The binder covers a patch where a helix lies beside a β-strand on its target, a putative HicB family RNase H-like nuclease from Acidobacteriaceae. The patch offers exposed backbone along the strand, aromatic side chains on the helix and charged groups around the rim. The binder is a nanobody of 112 residues.

Target sequence: MSQTLEYKGYSGSVLYSADDKILHGRVIGIRDAITYEGTNVRGLEKNFRAAVDEYLQFCEQESKEPDLPFRGTFNVRLGHELHKRAALYAEEHDQKLNRVVHDALEQFLSRS

Starting nanobody: EVQLVESGGGLVQAGGSLRLSCVASGISSRIPNMAWYRQPPGNERDWVATISNFVIINADSVKGRFTVSRDNAKNTLYLQMNSLEPEDTATYYCWDKNLEIWGQGTLVTVSS

A model of the two together, with the target as the first chain:
């Protein structure tokens, strides 16, 4: 069951701050910072949507390309030994390294 | 009368850091939508960074090097500039979107 807000292709987290007694979150999967908060669910959802809209308006006004979430590519740092093992596995099985990583992640994330 | 006053500019060597401040005075006790712009010598004013209640975004040319922040108790907007390059030489202005006013600017000179 999803724990995220969704609007115009952006996903936002929902967290509770016990210290401030407020709901808050941020848009995930992008490099720019978009944050929002609310004292109740309706307010949080309203502010999430407003934050995304404001972000897109600022990008348009400044001719900045908006960050898009979950482009399907990202950089990882595997360390020397794991990188070597993955590359050798890929060569042994006549696969691209990207495919090995994709399949490994898919298998891992499918487990319960 | 509401005024924006920038400070913190000066001469700095390439690779150095500066922290600019923009103090808002007058009847406003909050600075919800503010931005930093800069005007290189002989060029047009360019957008640097924006901060609002929801959004913090930077121009791509300064992402990772500049950080905008604010202190609402002091009615102050900050721009932390790290890893300065000669191309960052400009007069830096703060701008309040809600009041549509500019500060007087503070000169930053980055020597090689």
């Amino acid at each position: 069951m999803s724990q995220t807000l969704e609007y115009k292709g952006y996903s936002g987290s929902v967290l509770y701050s016990a210290d401030d007694k407020i709901l808050h979150g941020r848009v995930i999967g992008i490099r720019d910072a978009i944050t929002y908060e609310g004292t109740n669910v309706r307010g949080l959802e309203k502010n999430f949507r407003a934050a995304v809209d404001e972000y897109l308006q600022f990008c348009e006004q400044e001719s900045k390309e908006p960050d898009l979430p979950f482009r399907g590519t990202f950089n990882v740092r595997l360390g020397h030994e794991l990188h070597k093992r993955a590359a050798l596995y890929a060569e042994e099985h006549d696969q691209k390294l990207n495919r090995v990583v994709h399949d490994a992640l898919e298998q891992f994330l499918s487990r319960s | 009368e509401v005024q924006l006053v920038e400070s913190g500019g000066g001469l700095v060597q390439a690779g150095g850091s500066l922290r600019l401040s923009c103090v808002a005075s007058g009847i406003s006790s909050r600075i919800p939508n503010m931005a930093w712009y800069r005007q290189p010598p002989g060029n047009e004013r360019d957008w640097v960074a924006t901060i609002s209640n929801f959004v913090i975004i930077n121009a791509d040319s300064v992402k990772g090097r500049f950080t905008v922040s604010r202190d609402n108790a002091k009615n102050t907007l900050y721009l932390q500039m790290n890893s300065l390059e000669p191309e960052d030489t400009a007069t830096y202005y703060c701008w309040d979107k809600n009041l549509e006013i500019w500060g007087q600017g503070t000169l930053v000179t980055v020597s090689s």

Numbering runs sequentially along each chain and follows no antibody scheme. All structures and binding outcomes here come from computer prediction, not from measurement.

At the start, the nanobody's CDR2 loop pairs with the target's strand at Ala33 and Thr35 and leans on the helix around Glu54, Tyr55 and Phe58. Its framework reaches the target's Asp32, Glu62 and Lys64. Every change is made in the nanobody, and each mutant is compared with the reference, the best design up to that point.

## Asn58→Pro

The Asn58→Pro mutant comes out behind in the prediction. Asn58, in CDR2, only grazes the target's Lys64, yet with proline the complex can no longer be modelled reliably. Proline restricts the backbone and has no amide hydrogen, so the cost probably lies in the shape of the nanobody itself.

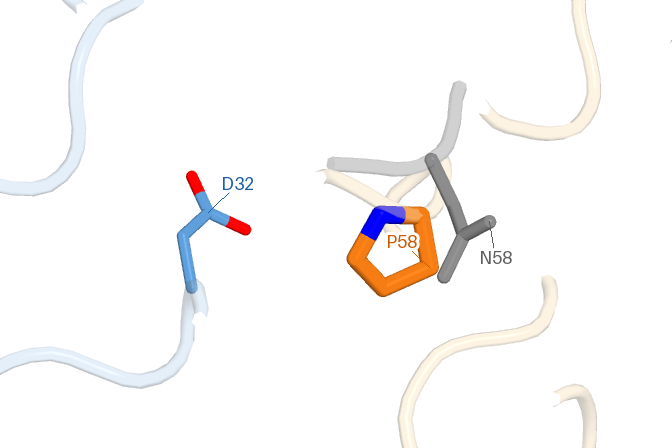
Asn58→Pro near the target's Asp32, with the old side chain in gray, the new one in orange and target residues in blue. Here and below, any dashes link polar atoms that lie close in one sampled model; the text follows the consensus of the predictions, so the two can differ.

## Ile56→Val

Ile56→Val leaves the prediction about level. This CDR2 residue hydrogen-bonds to the target's Ala33, backbone to backbone, and valine does the same. Such a bond uses no side-chain atoms, which may be why removing a carbon matters so little. The reference keeps isoleucine.

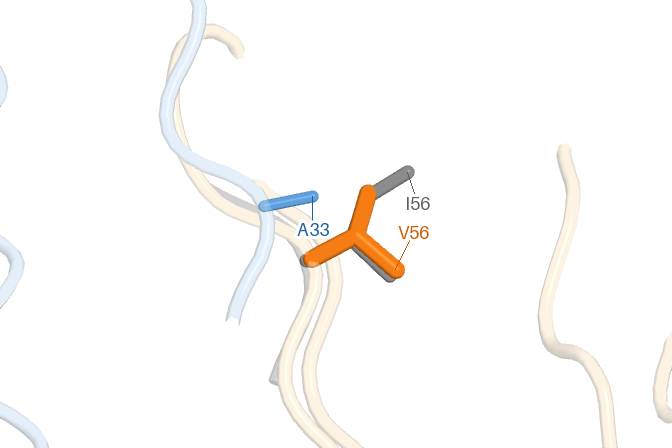
Ile56→Val beside the target's Ala33.

## Ile56→Leu

With Ile56→Leu, the prediction is again much the same. Leucine moves the side chain's branch away from the backbone, and the bond to the target's Ala33 persists. The pairing does not seem to depend on that branch.

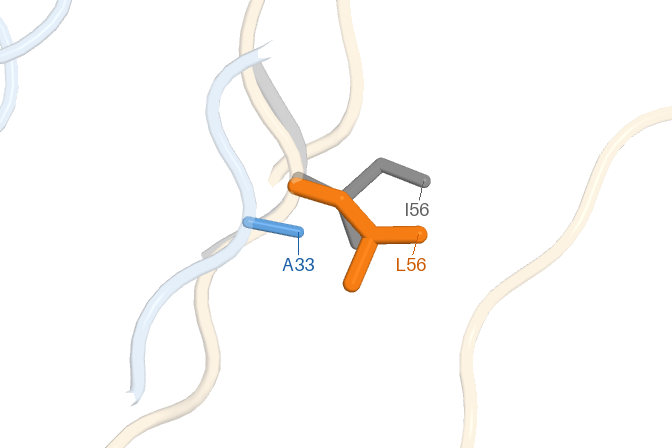
Ile56→Leu beside the target's Ala33.

## Ile57→Ser

Ile57→Ser puts the mutant far behind in the prediction. In the reference, this CDR2 isoleucine rests against the target's Asp32, Tyr55 and Phe58. Small, polar serine could hardly cover those aromatic rings, and the mutant has no dependable modelled position. Nonpolar bulk appears to be needed here.

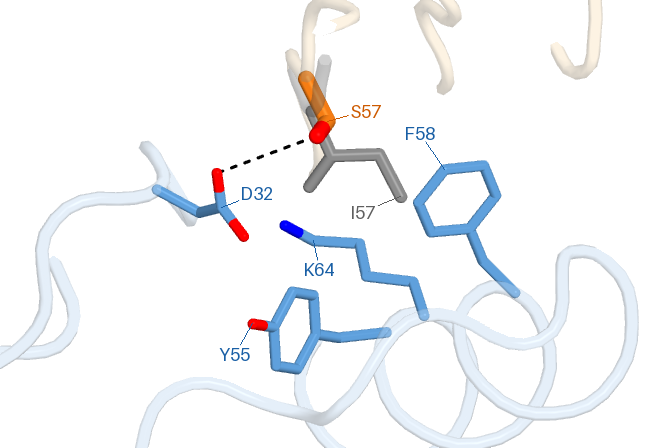
Ile57→Ser among the target's Asp32, Tyr55, Phe58 and Lys64.

## Val55→Ala

The prediction places Val55→Ala behind the reference. Val55 of CDR2 sits against Glu54 and Tyr55 on the target's helix, while the alanine mutant's placement is uncertain. Removing valine's methyl groups plausibly leaves a gap between loop and helix.

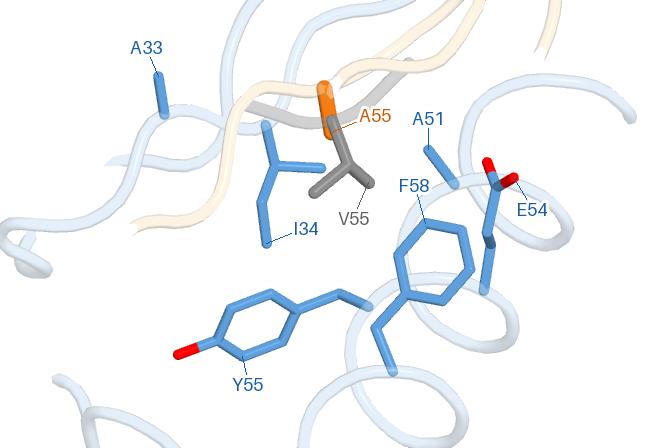
Val55→Ala, laid onto the earlier design's pose, near the target's Ile34, Glu54, Tyr55 and Phe58.

## Phe54→Ile

Phe54→Ile comes out far behind in the prediction. This CDR2 phenylalanine bonds through its backbone to the target's Thr35 and lies against Asn47, Ala50 and Ala51 on the helix. Isoleucine yields no trustworthy complex. It is also hydrophobic, so the missing feature is probably the ring's reach and flat face.

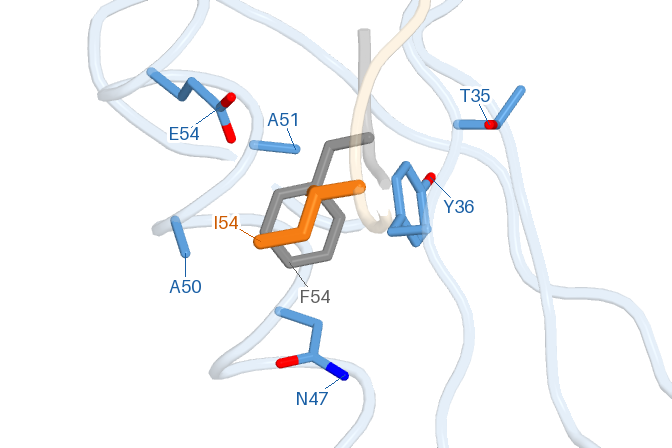
Phe54→Ile by the target's Thr35, Tyr36, Asn47, Ala50 and Ala51.

## Ser52→Lys

The Ser52→Lys mutant lands far behind in the prediction. Ser52, in CDR2, hydrogen-bonds to the target's Glu54, and a lysine might in principle form a salt bridge there. Instead, no convincing docking emerges. A likely reading is that the long side chain has no room, whatever its charge.

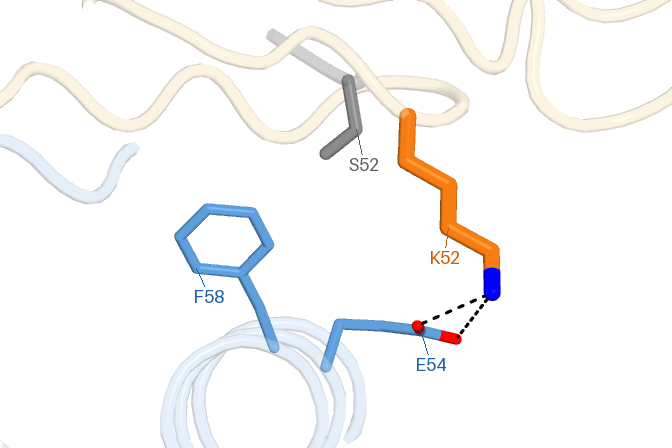
Ser52→Lys next to the target's Glu54 and Phe58.

## Lys97→Arg

Lys97→Arg comes out ahead in the prediction and becomes the reference. In CDR3, lysine merely brushes the target's Gln61, whereas arginine hydrogen-bonds to it and lies against the target's Phe58. The charge is unchanged, so the gain likely comes from arginine's flat guanidinium group, which suits both aromatic neighbours and hydrogen bonding.

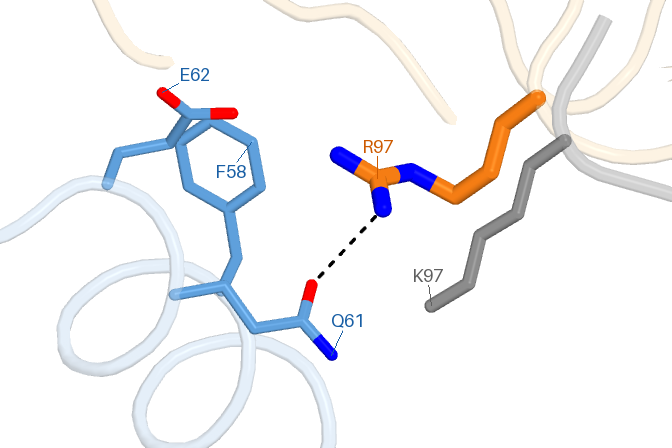
Lys97→Arg near the target's Phe58, Gln61 and Glu62.

## Ser52→Gly

Ser52→Gly moves far ahead in the prediction and is carried forward alongside Arg97. Serine's hydrogen bond to the target's Glu54 disappears, and glycine has only slight contact with that residue and the target's Phe58. However, the backbones of the nanobody's Asn53 and Phe54 now bond to Glu54, and Phe54 also rests against it. Farther off, the nanobody's Lys63 loses a salt bridge to the target's Asp67.

Removing the side chain seems to let the glutamate nestle against the loop's backbone. A residue that makes a hydrogen bond can still be in the way of a better arrangement.

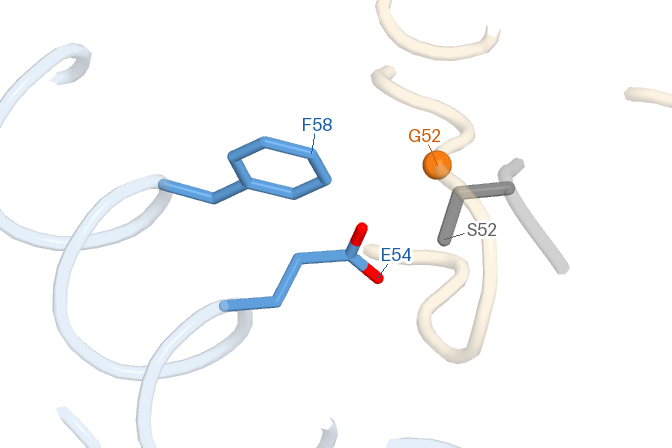
Ser52→Gly next to the target's Glu54 and Phe58.

## Val55→Ile

With Val55→Ile, the mutant falls far behind in the prediction. Like valine in the current reference, isoleucine touches the target's Ile34, Glu54, Tyr55 and Phe58 and bonds to Glu54 through its backbone. The only loss is between the nanobody's Asn33, in CDR1, and the target's Phe58. The contacts hardly explain so large a drop, though the extra carbon may crowd a snug site.

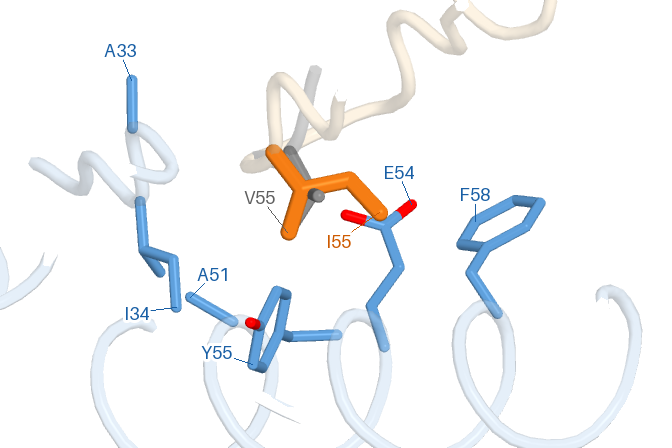
Val55→Ile among the target's Ile34, Glu54, Tyr55 and Phe58.

## Phe54→Tyr

Phe54→Tyr comes out about even in the prediction. Tyrosine preserves the backbone bonds and the contacts with the target's Thr35, Tyr36, Asn47, Ala50, Ala51 and Glu54, and adds a hydrogen bond to Asn47. That bond may simply replace one to water, leaving the ring to do the work. Phenylalanine stays.

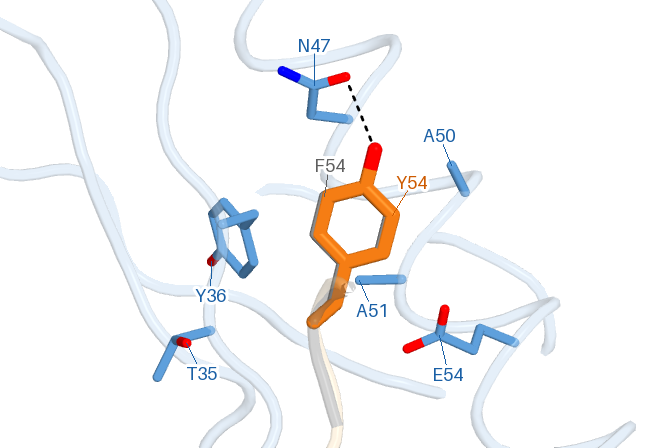
Phe54→Tyr by the target's Thr35, Tyr36, Asn47, Ala50, Ala51 and Glu54.

## Phe54→His

In the prediction, Phe54→His comes out behind. Histidine keeps the backbone bonds and adds one from its side chain to the backbone of the target's Thr35. Its close packing, though, shrinks to the target's Ala51 and Glu54, and Tyr36, Asn47 and Ala50 drop out. The smaller, more polar ring appears to cover too little surface.

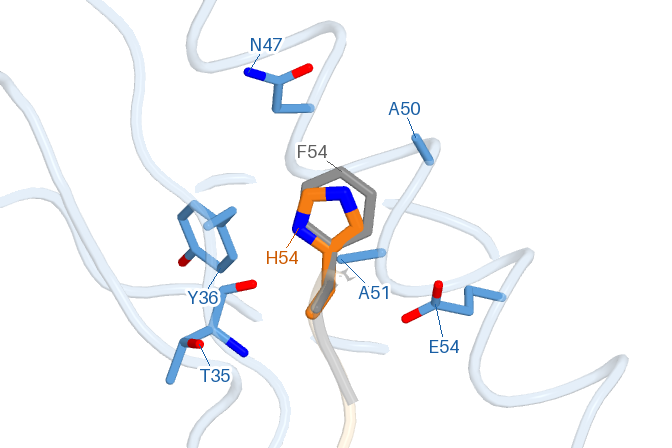
Phe54→His by the target's Thr35, Tyr36, Asn47, Ala50, Ala51 and Glu54.

## Asn58→Asp

Asn58→Asp makes little difference to the prediction and is not kept. The faint contact with the target's Lys64 gives way to a negative charge near the target's Asp32, while the nanobody's Arg97 gains contact with the target's Gln61. Any repulsion is apparently mild or offset, consistent with proline's problem having been one of backbone shape.

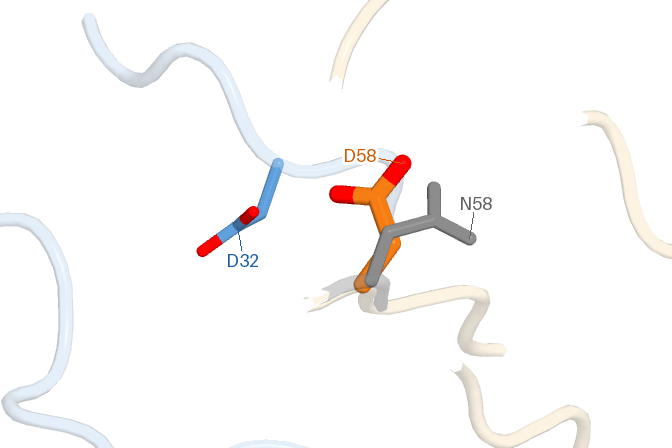
Asn58→Asp near the target's Asp32.

## Ile51→Phe

The Ile51→Phe mutant is roughly level in the prediction. Ile51 of CDR2 just skims the target's Phe58, and phenylalanine makes no consistent contact with the target. The nanobody's Ile57 also loses touch with Phe58, without evident cost. Position 51 seems peripheral to the interface, and isoleucine remains.

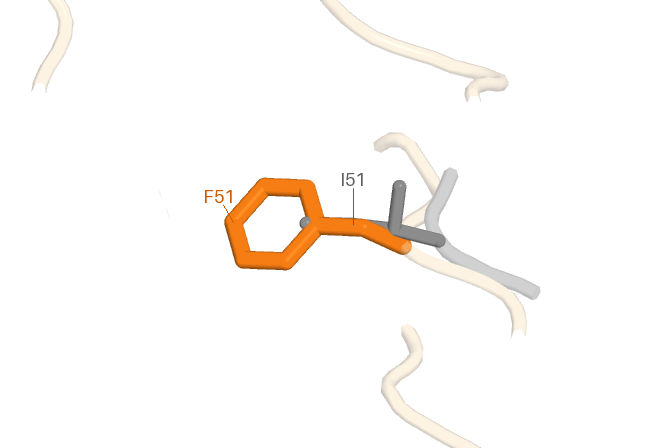
Ile51→Phe, with no target residue close enough to be drawn.

## Ile56→Thr

Ile56→Thr comes out neither ahead nor behind in the prediction. The backbone bond to the target's Ala33 holds, and the nanobody's Arg97 picks up contact with the target's Gln61. Since polar threonine serves as well as valine or leucine, this position probably contributes mainly its backbone. The reference is unchanged.

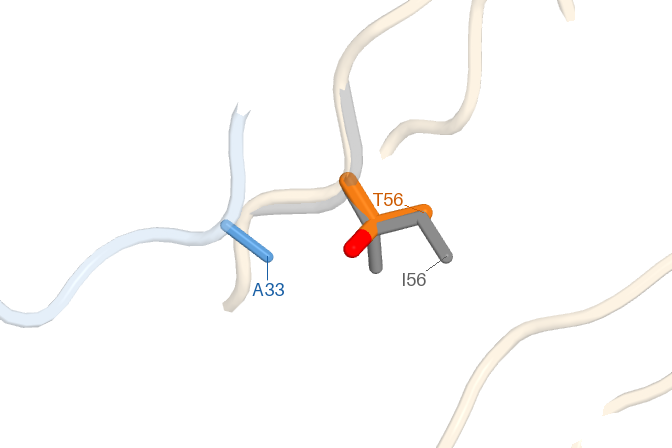
Ile56→Thr beside the target's Ala33.

## Phe54→Val

The prediction puts Phe54→Val far behind. Phenylalanine spans the target from Thr35 and Tyr36 on the strand to Ala50 and Ala51 on the helix, and with valine the nanobody cannot be placed with any certainty. Together with isoleucine, histidine and tyrosine, this suggests that the site needs a full-sized aromatic ring.

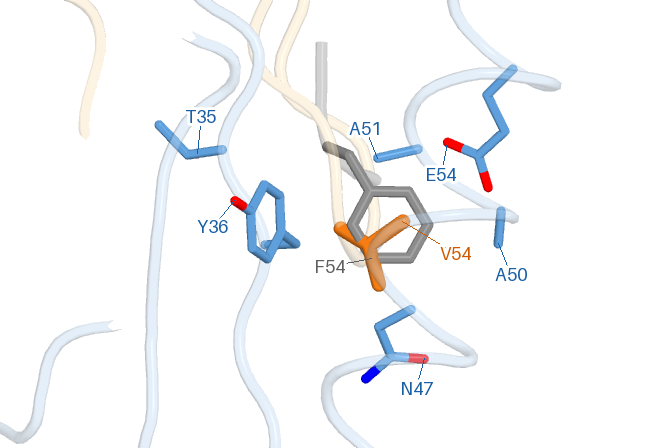
Phe54→Val by the target's Thr35, Tyr36, Asn47, Ala50, Ala51 and Glu54.

## Ile57→Tyr

Ile57→Tyr stays about level in the prediction. Tyrosine keeps contact with the target's Asp32, Tyr55 and Lys64, trades Phe58 for Cys59 and Glu62, and hydrogen-bonds to Glu62. That glutamate also gains bonds from the nanobody's Trp47 and Thr50, while losing the one from its Tyr37. The exchanges seem to cancel, and tyrosine presumably supplies the bulk that serine lacks. The reference retains isoleucine.

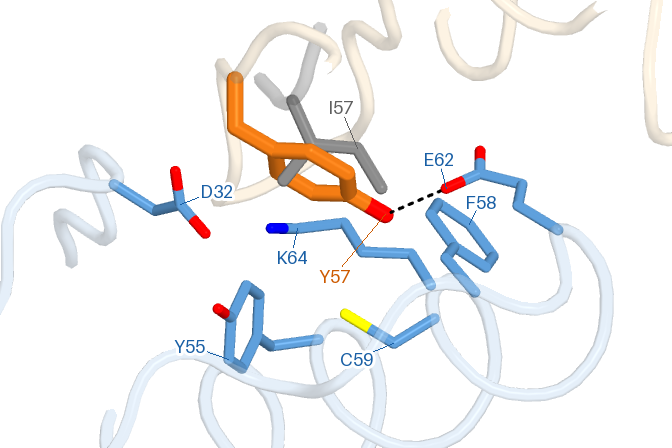
Ile57→Tyr among the target's Asp32, Tyr55, Phe58, Cys59, Glu62 and Lys64.

## Val55→Phe

Val55→Phe ends up far behind in the prediction. The ring still touches the target's Ile34, Glu54, Tyr55 and Phe58, but the backbone bonds from nanobody positions 54 and 55 to Glu54 vanish, as does the one from its Ile56 to the target's Ala33. The target's Phe58 loses the nanobody's Asn33 and gains its Trp47. An oversized side chain probably wedges the loop away from the target.

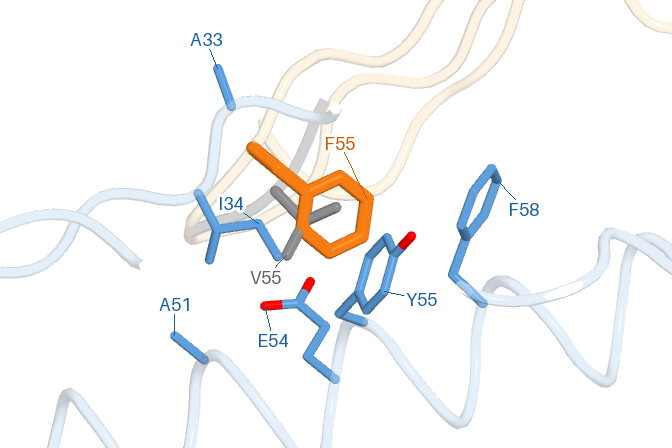
Val55→Phe among the target's Ala33, Ile34, Glu54, Tyr55 and Phe58.

## Arg97→Tyr

The Arg97→Tyr mutant comes out ahead in the prediction and is kept. In the current reference, arginine has shifted to lie against the target's Glu62, forming a salt bridge. Tyrosine replaces that bridge with a hydrogen bond and rests on both Glu62 and the target's Phe58. Positive charge thus seems dispensable, and a rigid ring with a polar tip may suit these neighbours better.

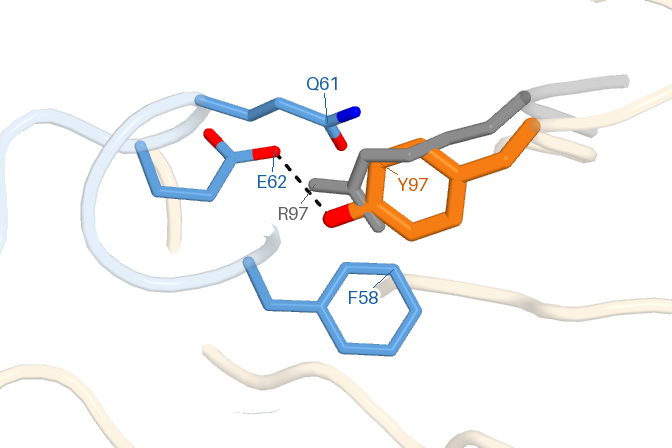
Arg97→Tyr near the target's Phe58, Gln61 and Glu62.

## The best design and what the target wants

The best design carries Ser52→Gly/Lys97→Tyr. It comes out far ahead of the starting nanobody in the prediction, with a confidently modelled interface.

Final nanobody: EVQLVESGGGLVQAGGSLRLSCVASGISSRIPNMAWYRQPPGNERDWVATIGNFVIINADSVKGRFTVSRDNAKNTLYLQMNSLEPEDTATYYCWDYNLEIWGQGTLVTVSS

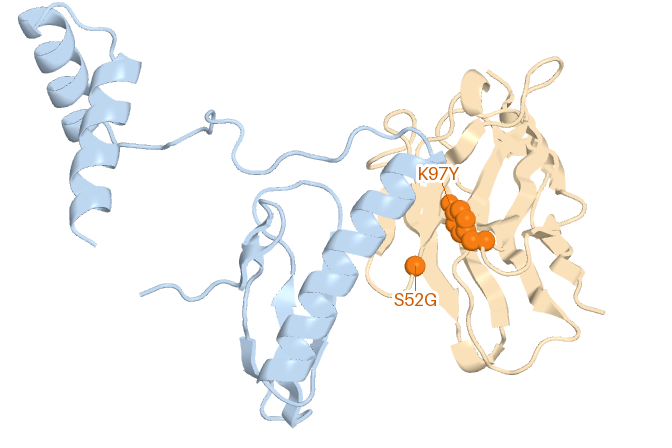
The whole final complex, with the target in pale blue, the nanobody in pale orange and the side chains that differ from the start as orange spheres.

The predictions favor a CDR2 that lies close against the target, pairing with the backbone of its Ala33 and Thr35 and offering backbone hydrogen bonds to its Glu54. In the nanobody, that means glycine at 52, phenylalanine or tyrosine at 54, valine at 55, and a bulky residue such as isoleucine or tyrosine at 57. At 97 in CDR3, they favor tyrosine, which reaches the target's Phe58 and Glu62. Positions 51, 56 and 58 are more forgiving. The nanobody's Asn33, Tyr37, Trp47, Thr50, Asn53 and Lys63 also contact the target, but their preferences are untested.

The choices to avoid, according to the predictions, are lysine at 52, aliphatic residues or histidine at 54, side chains smaller or larger than valine at 55, serine at 57 and proline at 58. Overall, they favor a close fit of shape, and an added side-chain hydrogen bond is no guarantee of a gain.